# Mutating a minibinder against an Alteromonadaceae outer membrane protein

Our target is an outer membrane protein from Alteromonadaceae.

Target sequence: MKKSLLGCALLAAAAVAPVQADTLLGAYVGAQAWNMGVDGGFSNNESVTNFSFDDQTNGSFYVALEHPVPLIPNIKINRTMLDTNGVTTLTSTFEFNDEVYSADTNLTTDIEMTGTDFILYYEILDNDLVSIDVGINGKYIDGTIMVSETSGNRMVSEDFSGVIPMGYAKAEVGLPFTGLGLYAEGSFLALGDSTVSDFQAAITYSFVETLALDMTLQAGYRSMKVELDDLDDLYTNLDFKGVFVGLEFDF

Starting binder: GLMMLKVKMLIEVLESIRKELKELRKEDLSGQDKRIVKDALEMVEIALELAYAAKEYVEIRNRIFNQ

Predicted starting complex, target first:
């Protein structure tokens, strides 16, 4: 027997929800391959040092459960890998993990990071052509930054994690009789000296449509900007951006 | 009914993906590929938890409302 917080909420909803023939439970799952570039940098002081990062293809996975119960929001969970690496020649002093590096030092940087989005949302418009969702997102960022001298043995790393509360919205438009659609989806926060945004837009094509399963291809662009001011002694100004392709199963 | 068919299909697809990911994990993967498979498997497990919860919802709804 599965007893999770989500399972308990769904069981409670089943007990109180009115029976309606046209009120159905929906779900979708999907994955994306994101050819991600990274601009910007990080440091342990307010003077953020920019680094050179290589493009890297990263994956994301998501699942959503939509239900007919009024007043209880829908849930979406998305996890994105944000890994990158590069080699940079410093142009100024850089401080990280109690080490100070001088200008003209060659550093190898490896970032292993994930973002996990916990999204609660309502469908505020849903007709044959347009769908609009609004809600909130708790973005959990977790990772490790590793820095090493290319010509030495000095290697340091720093772990970090944080939860960023954000607003969430998605808009979707279908093109009748074509199987084509468009969507834009994003989360946003501007609070104090820190800002975070995460936007994507895509063209979609439904190539399998049955009573129990739709399969949809998507191609689009995603931009995530993370400007952190003293989160676990980490200062960042990072812009993750690039094209993606994806596949979604809709039940 | 149709809702139970949808939930069963969701579970079957997710379980098939989980099986393939577990087989792929047995291969001699690079460090990056290991991370991808690990993260994918964790997300599939989360999706299965949601799918099983949805199945219980449909079962309870059907018992209560004679569906």
């Amino acid at each position: 027997m599965k007893k999770s917080l989500l399972g308990c909420a769904l069981l409670a909803a089943a007990a109180v929800a009115p029976v309606q023939a046209d009120t159905l439970l929906g779900a979708y799952v999907g994955a994306q391959a994101w050819n991600m570039g990274v601009d910007g940098g990080f440091s342990n002081n307010e003077s953020v040092t920019n680094f050179s990062f290589d493009d890297q293809t990263n994956g994301s996975f998501y699942v959503a459960l939509e239900h007919p119960v009024p007043l209880i929001p829908n849930i979406k969970i998305n996890r994105t890998m944000l890994d990158t690496n590069g080699v940079t020649t410093l142009t100024s002093t850089f401080e990280f993990n109690d080490e100070v590096y001088s200008a003209d030092t060659n550093l190898t940087t490896d970032i292993e990071m994930t973002g996990t989005d916990f999204i609660l949302y309502y469908e505020i418009l849903d007709n044959d052509l347009v769908s609009i969702d609004v809600g909130i997102n708790g973005k959990y960022i977790d990772g490790t930054i590793m820095v090493s001298e290319t010509s030495g043995n000095r290697m340091v790393s720093e772990d970090f994690s944080g939860v960023i509360p954000m607003g969430y919205a998605k808009a979707e438009v279908g093109l009748p009789f074509t199987g084509l659609g468009l969507y834009a989806e994003g989360s946003f926060l501007a609070l104090g000296d820190s800002t975070v945004s995460d936007f994507q837009a895509a063209i979609t094509y439904s190539f399998v449509e049955t009573l129990a399963l739709d399969m949809t291809l998507q191609a689009g662009y995603r931009s995530m900007k993370v400007e952190l001011d003293d989160l676990d002694d980490l200062y960042t100004n990072l812009d993750f951006k690039g094209v993606f392709v994806g596949l979604e199963f809709d039940f | 009914g149709l809702m139970m068919l949808k939930v069963k299909m969701l579970i079957e697809v997710l379980e098939s993906i989980r099986k393939e990911l577990k087989e792929l994990r047995k291969e001699d993967l690079s460090g990056q590929d290991k991370r991808i498979v690990k993260d994918a498997l964790e997300m599939v497990e989360i999706a299965l938890e949601l799918a099983y919860a949805a199945k219980e919802y449909v079962e309870i709804r059907n018992r209560i409302f004679n569906q």

Every structure and binding effect we discuss is computed, and none is measured.

## M43W

We begin on the binder's second helix, where M43 rests against target F61, I77 and R79, and substitute tryptophan. The modelled interface deteriorates sharply. No reliable binding arrangement emerges, perhaps because the rigid ring is too large for this site. The starting design remains our best so far, the incumbent.

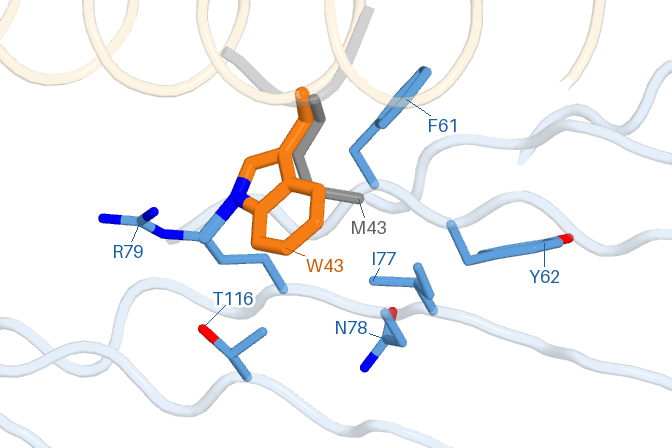
M43W near target F61, I77 and R79, with the old side chain gray, the new one orange and target residues blue. In every panel, a dashed line is a polar contact in that particular model; the text goes by what most predictions agree on, which may be fewer bonds.

## E42R

Next door, binder E42 forms a salt bridge with target R79, and this candidate puts arginine there. The mutation is expected to reduce affinity greatly. The binder's placement becomes uncertain, plausibly because an attraction has turned into repulsion between positive charges.

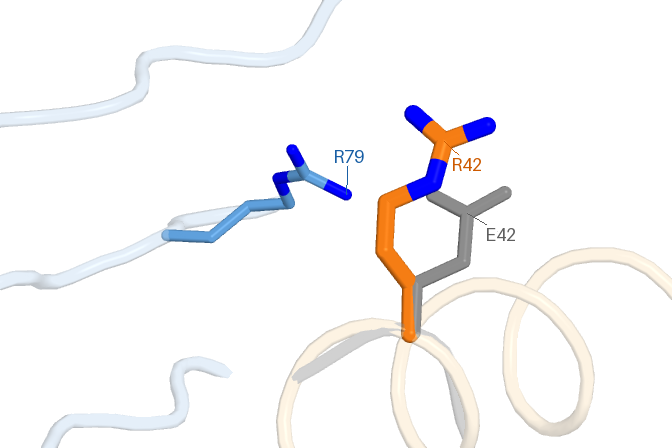
E42R laid onto the earlier design's pose, beside target R79.

## M43E

Back at binder M43, glutamate now faces target F61, I77 and R79. We see a severe deterioration of the modelled interface, with no dependable pose. Burying a carboxylate against nonpolar residues probably costs more than the nearby arginine can repay.

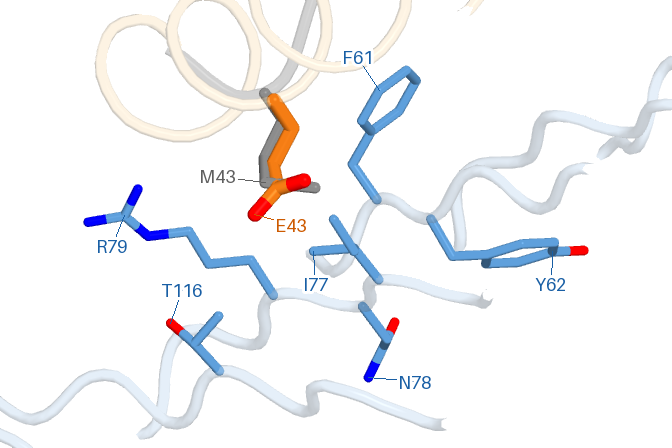
M43E with target F61, I77 and R79.

## A54T

Farther along the second helix, A54 only grazes target L10, L25 and L65. With threonine in its place, the modelled interface deteriorates. T54 does settle against target L25, but binder M3 loses target L24, and binder I60 loses target A14. The branched side chain may nudge the binder out of position.

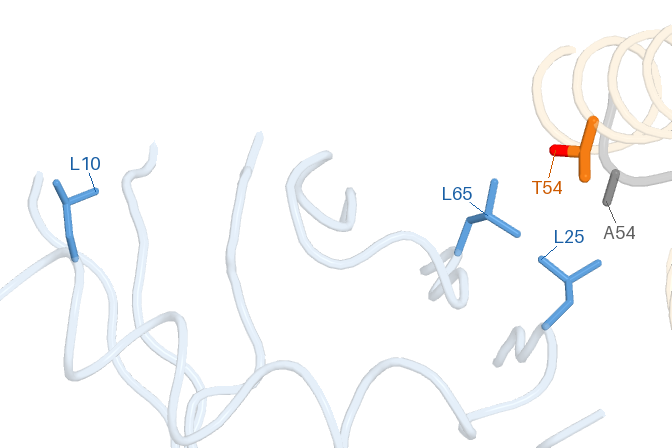
A54T among target L10, L25 and L65.

## L10I

On the first helix, the binder's own L10 leans on target F251. Swapping it for isoleucine is expected to reduce affinity substantially, and no convincing complex forms. The two residues are the same size, so the likely issue is shape: isoleucine branches right beside the backbone.

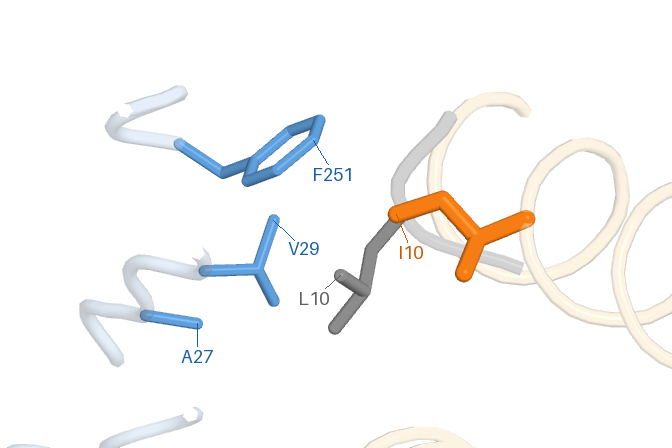
Binder mutation L10I near target A27, V29 and F251.

## M43I

What about isoleucine at binder M43, against target F61, I77 and R79? The modelled interface deteriorates badly, leaving no trustworthy pose. Together with tryptophan and glutamate, this suggests that the site needs a side chain that is at once nonpolar, slender and flexible.

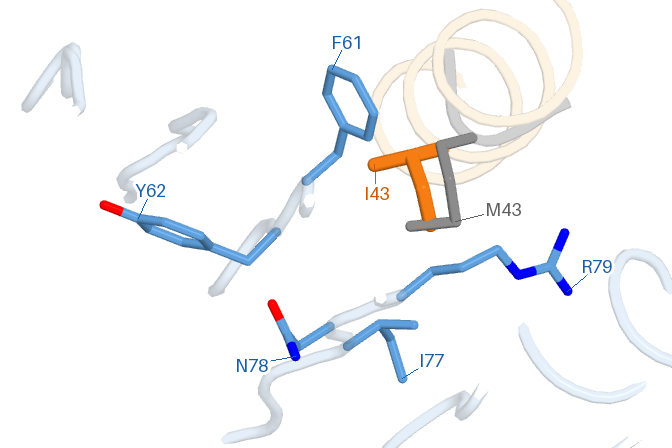
M43I beside target F61, I77 and R79.

## A47Y

A47, in the middle of the binder's second helix, touches target V63. This candidate replaces it with tyrosine. Predicted affinity falls steeply, and the binder cannot be placed with confidence. Presumably the helix lies too close to the target here to admit an aromatic ring.

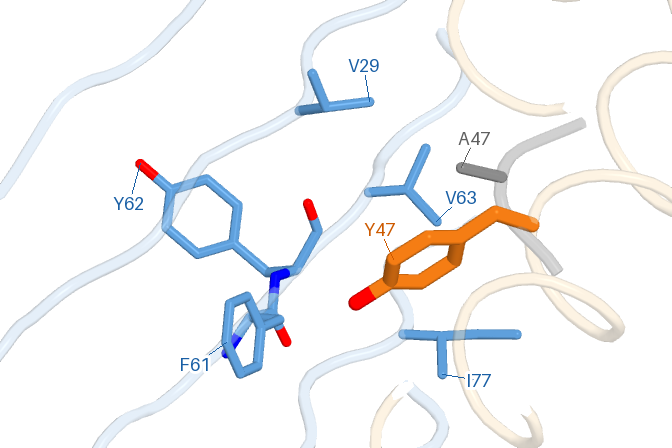
A47Y with target V29, F61 and V63.

## A40F

Another second-helix alanine, A40, sits against target F61 and now becomes phenylalanine. This mutation is expected to reduce affinity. The ring keeps target F61 and also reaches G59 and S60, so the contacts alone do not explain the decline. Touching more residues need not mean fitting better.

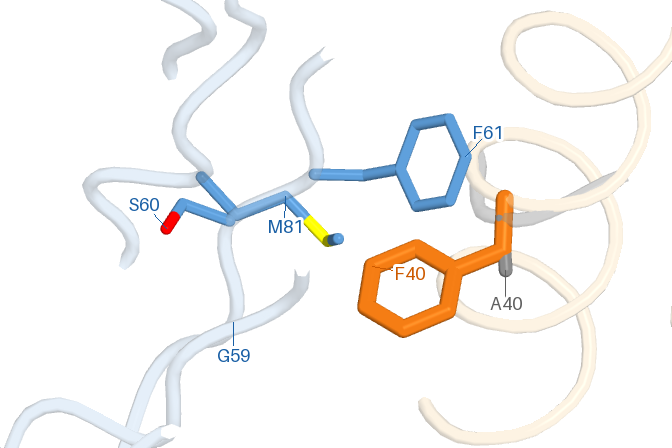
A40F alongside target G59, S60 and F61.

## L50S

Binder L50, on the same helix, meets target L6 and V63. When it becomes serine, the modelled interface deteriorates dramatically and the pose is uncertain. A short, polar side chain probably cannot supply leucine's hydrophobic packing. The starting design is still the incumbent.

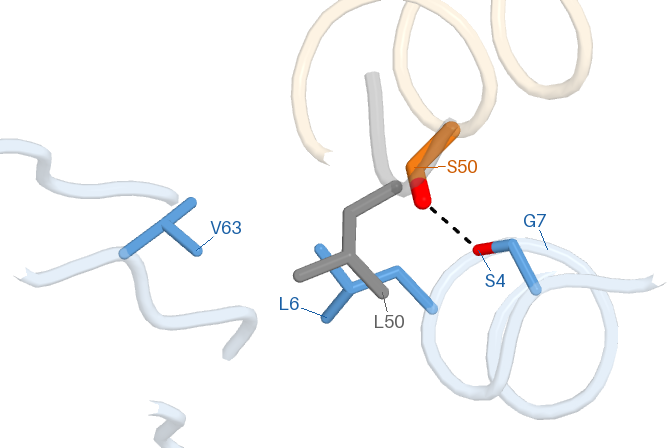
L50S near target L6 and V63.

## L10M

We return to binder L10, which contacts target F251, and try methionine. The modelled interface improves greatly, and this candidate becomes the incumbent. M10 retains target F251 and adds A27, although binder M3 loses target L25. A longer, unbranched chain seems able to reach across these strands in a way that neither leucine nor isoleucine can.

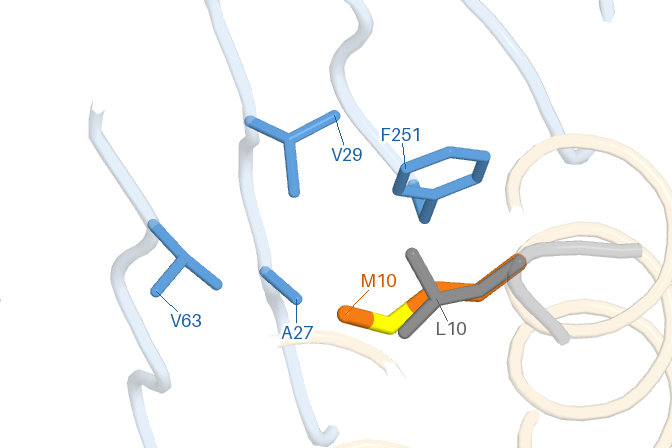
Binder mutation L10M with target A27, V29 and F251.

## M3Q

With L10M in place, M3 near the start of the binder's first helix lies against target loop residues T23 and L24. Changing it to glutamine leaves predicted affinity about the same. Q3 contacts target L24 and L25 and hydrogen-bonds to the L25 backbone. Meanwhile, binder R61 gains target T23 and binder F65 loses target P18. These changes may cancel out, and we keep M3.

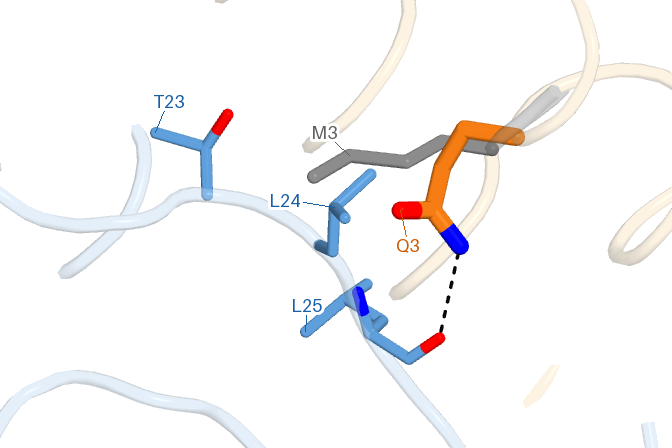
M3Q beside target T23, L24 and L25.

## D39N

On the second helix, binder D39 rests against target R79 and M81. Asparagine keeps roughly its shape while removing the charge. The mutation is expected to enhance affinity greatly, and it joins L10M in the incumbent.

N39 keeps those neighbours, adds target F61 and hydrogen-bonds to R79. Elsewhere, binder R35 loses target M81, and binder F65 loses target P18. A neutral amide probably tolerates this partly hydrophobic setting better than a carboxylate, while still giving the arginine a partner.

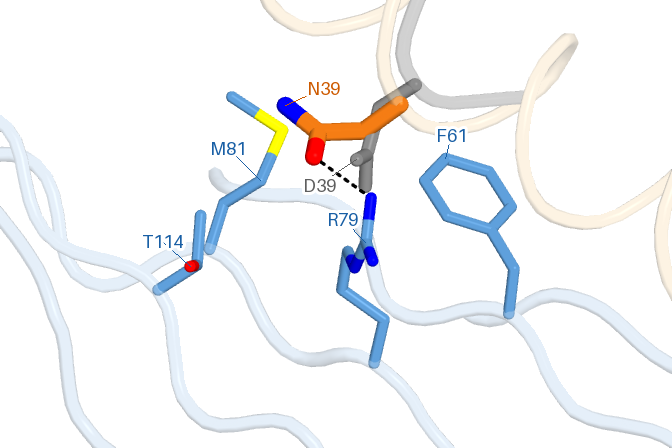
D39N among target F61, R79, M81 and T114.

## L5E

Binder L5, on the first helix, touches A212 in a target loop. With glutamate there, the modelled interface is essentially as good as before. E5 only brushes A212, suggesting that this contact contributes little. The incumbent keeps its leucine.

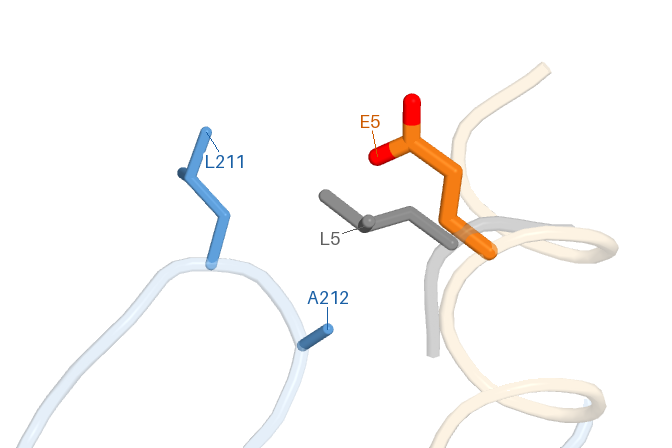
Binder mutation L5E near target L211 and A212.

## N62D

Toward the end of the second helix, binder N62 has no lasting contact with the target. Turning it into aspartate is expected to leave affinity about unchanged. D62 finds no steady partner either, and is probably too distant to matter. The incumbent stands.

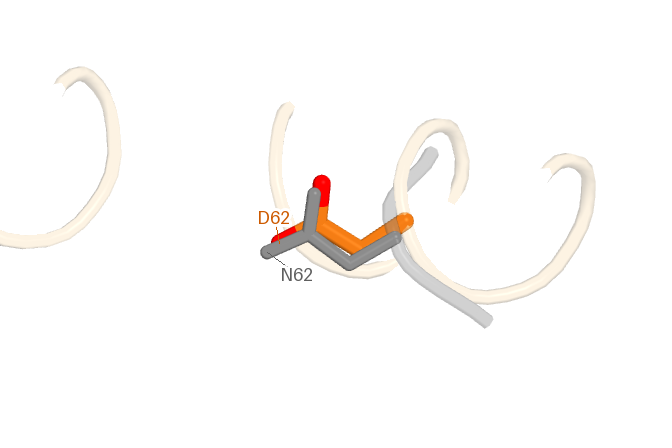
N62D, with no target residue close enough to be drawn.

## R35Y

Early in the second helix, binder R35 makes salt bridges with target D83 and E112. This candidate carries tyrosine instead, and the modelled interface deteriorates. Y35 lies against target M81 and D83, but the salt bridges are gone and binder N39 loses target F61. Ring packing apparently cannot replace the charge pairing, so we retain arginine.

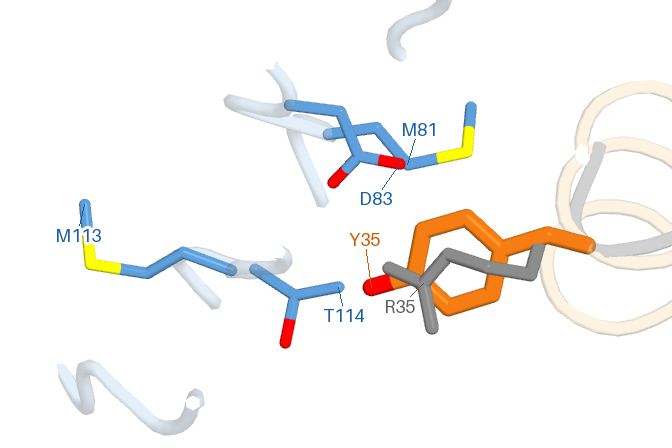
R35Y near target M81 and D83, with the old binder laid onto the new pose.

## K6M

On the first helix, binder K6 lies along target A212 and F251. Substituting methionine is expected to reduce affinity. M6 touches the same residues, while binder M9 loses target A212. Lysine's charged tip may help position this stretch, though it shows no salt bridge to support that idea.

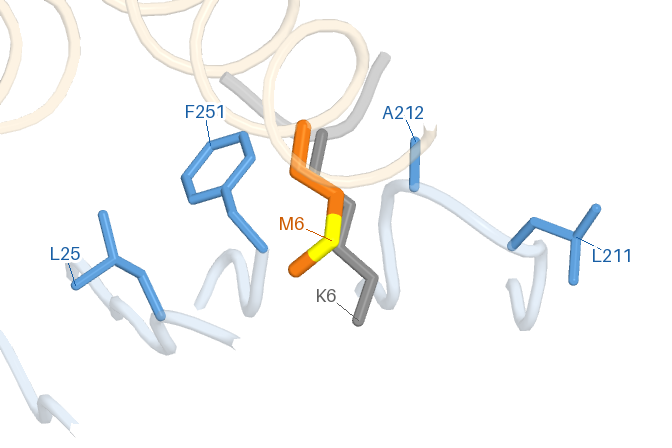
K6M with target L211, A212 and F251.

## K6W

The same binder K6, against target A212 and F251, now becomes tryptophan. Here the modelled interface deteriorates severely. W6 preserves those contacts, but binder L2 loses target L211. Like methionine, tryptophan removes the charge, and its bulk may disturb neighbouring packing further. Lysine stays.

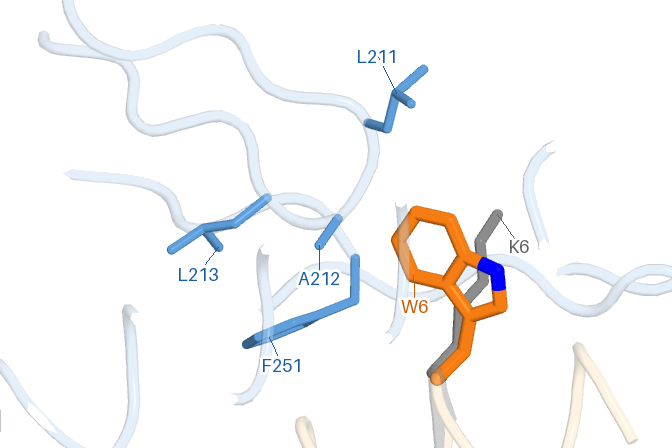
K6W near target L211, A212 and F251, with the old binder laid onto the new pose.

## What this target wants from a binder

Our best design carries L10M and D39N. Its interface is confidently modelled and greatly improved over the start.

Final binder: GLMMLKVKMMIEVLESIRKELKELRKEDLSGQDKRIVKNALEMVEIALELAYAAKEYVEIRNRIFNQ

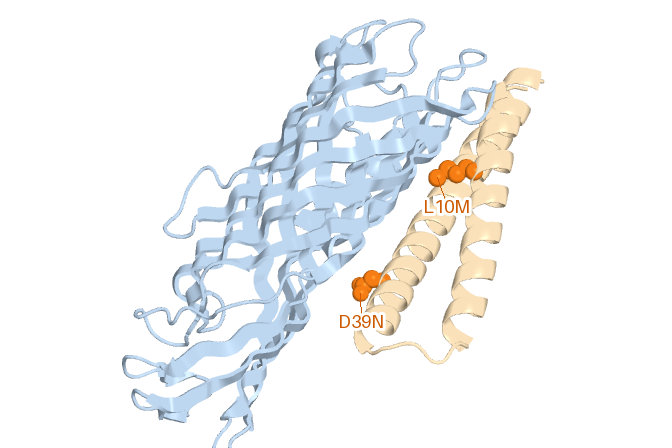
The final complex, with the target pale blue, the binder pale orange and the side chains changed by L10M and D39N as orange spheres.

On the binder's first helix, the predictions favor flexible methionine at position 10, reaching target A27 and F251, and lysine at position 6. Binder M9, V13 and L14 extend that hydrophobic face over target L213, F249 and V29, though no candidate tests them.

On the second helix, they favor methionine at 43 against target F61 and I77, leucine at 50 against target V63, and small alanines at 40, 47 and 54. Beside that packing, they prefer matched polar groups: a neutral amide at 39 and a negative charge at 42 for target R79, and arginine at 35 for target D83 and E112.

Binder positions 3, 5 and 62 tolerate the polar replacements we have seen. The predictions argue against enlarging those alanines, giving up the salt bridges, using isoleucine at 10 or 43, putting bulk or a negative charge at 43, shrinking 50 to serine, or making 6 hydrophobic.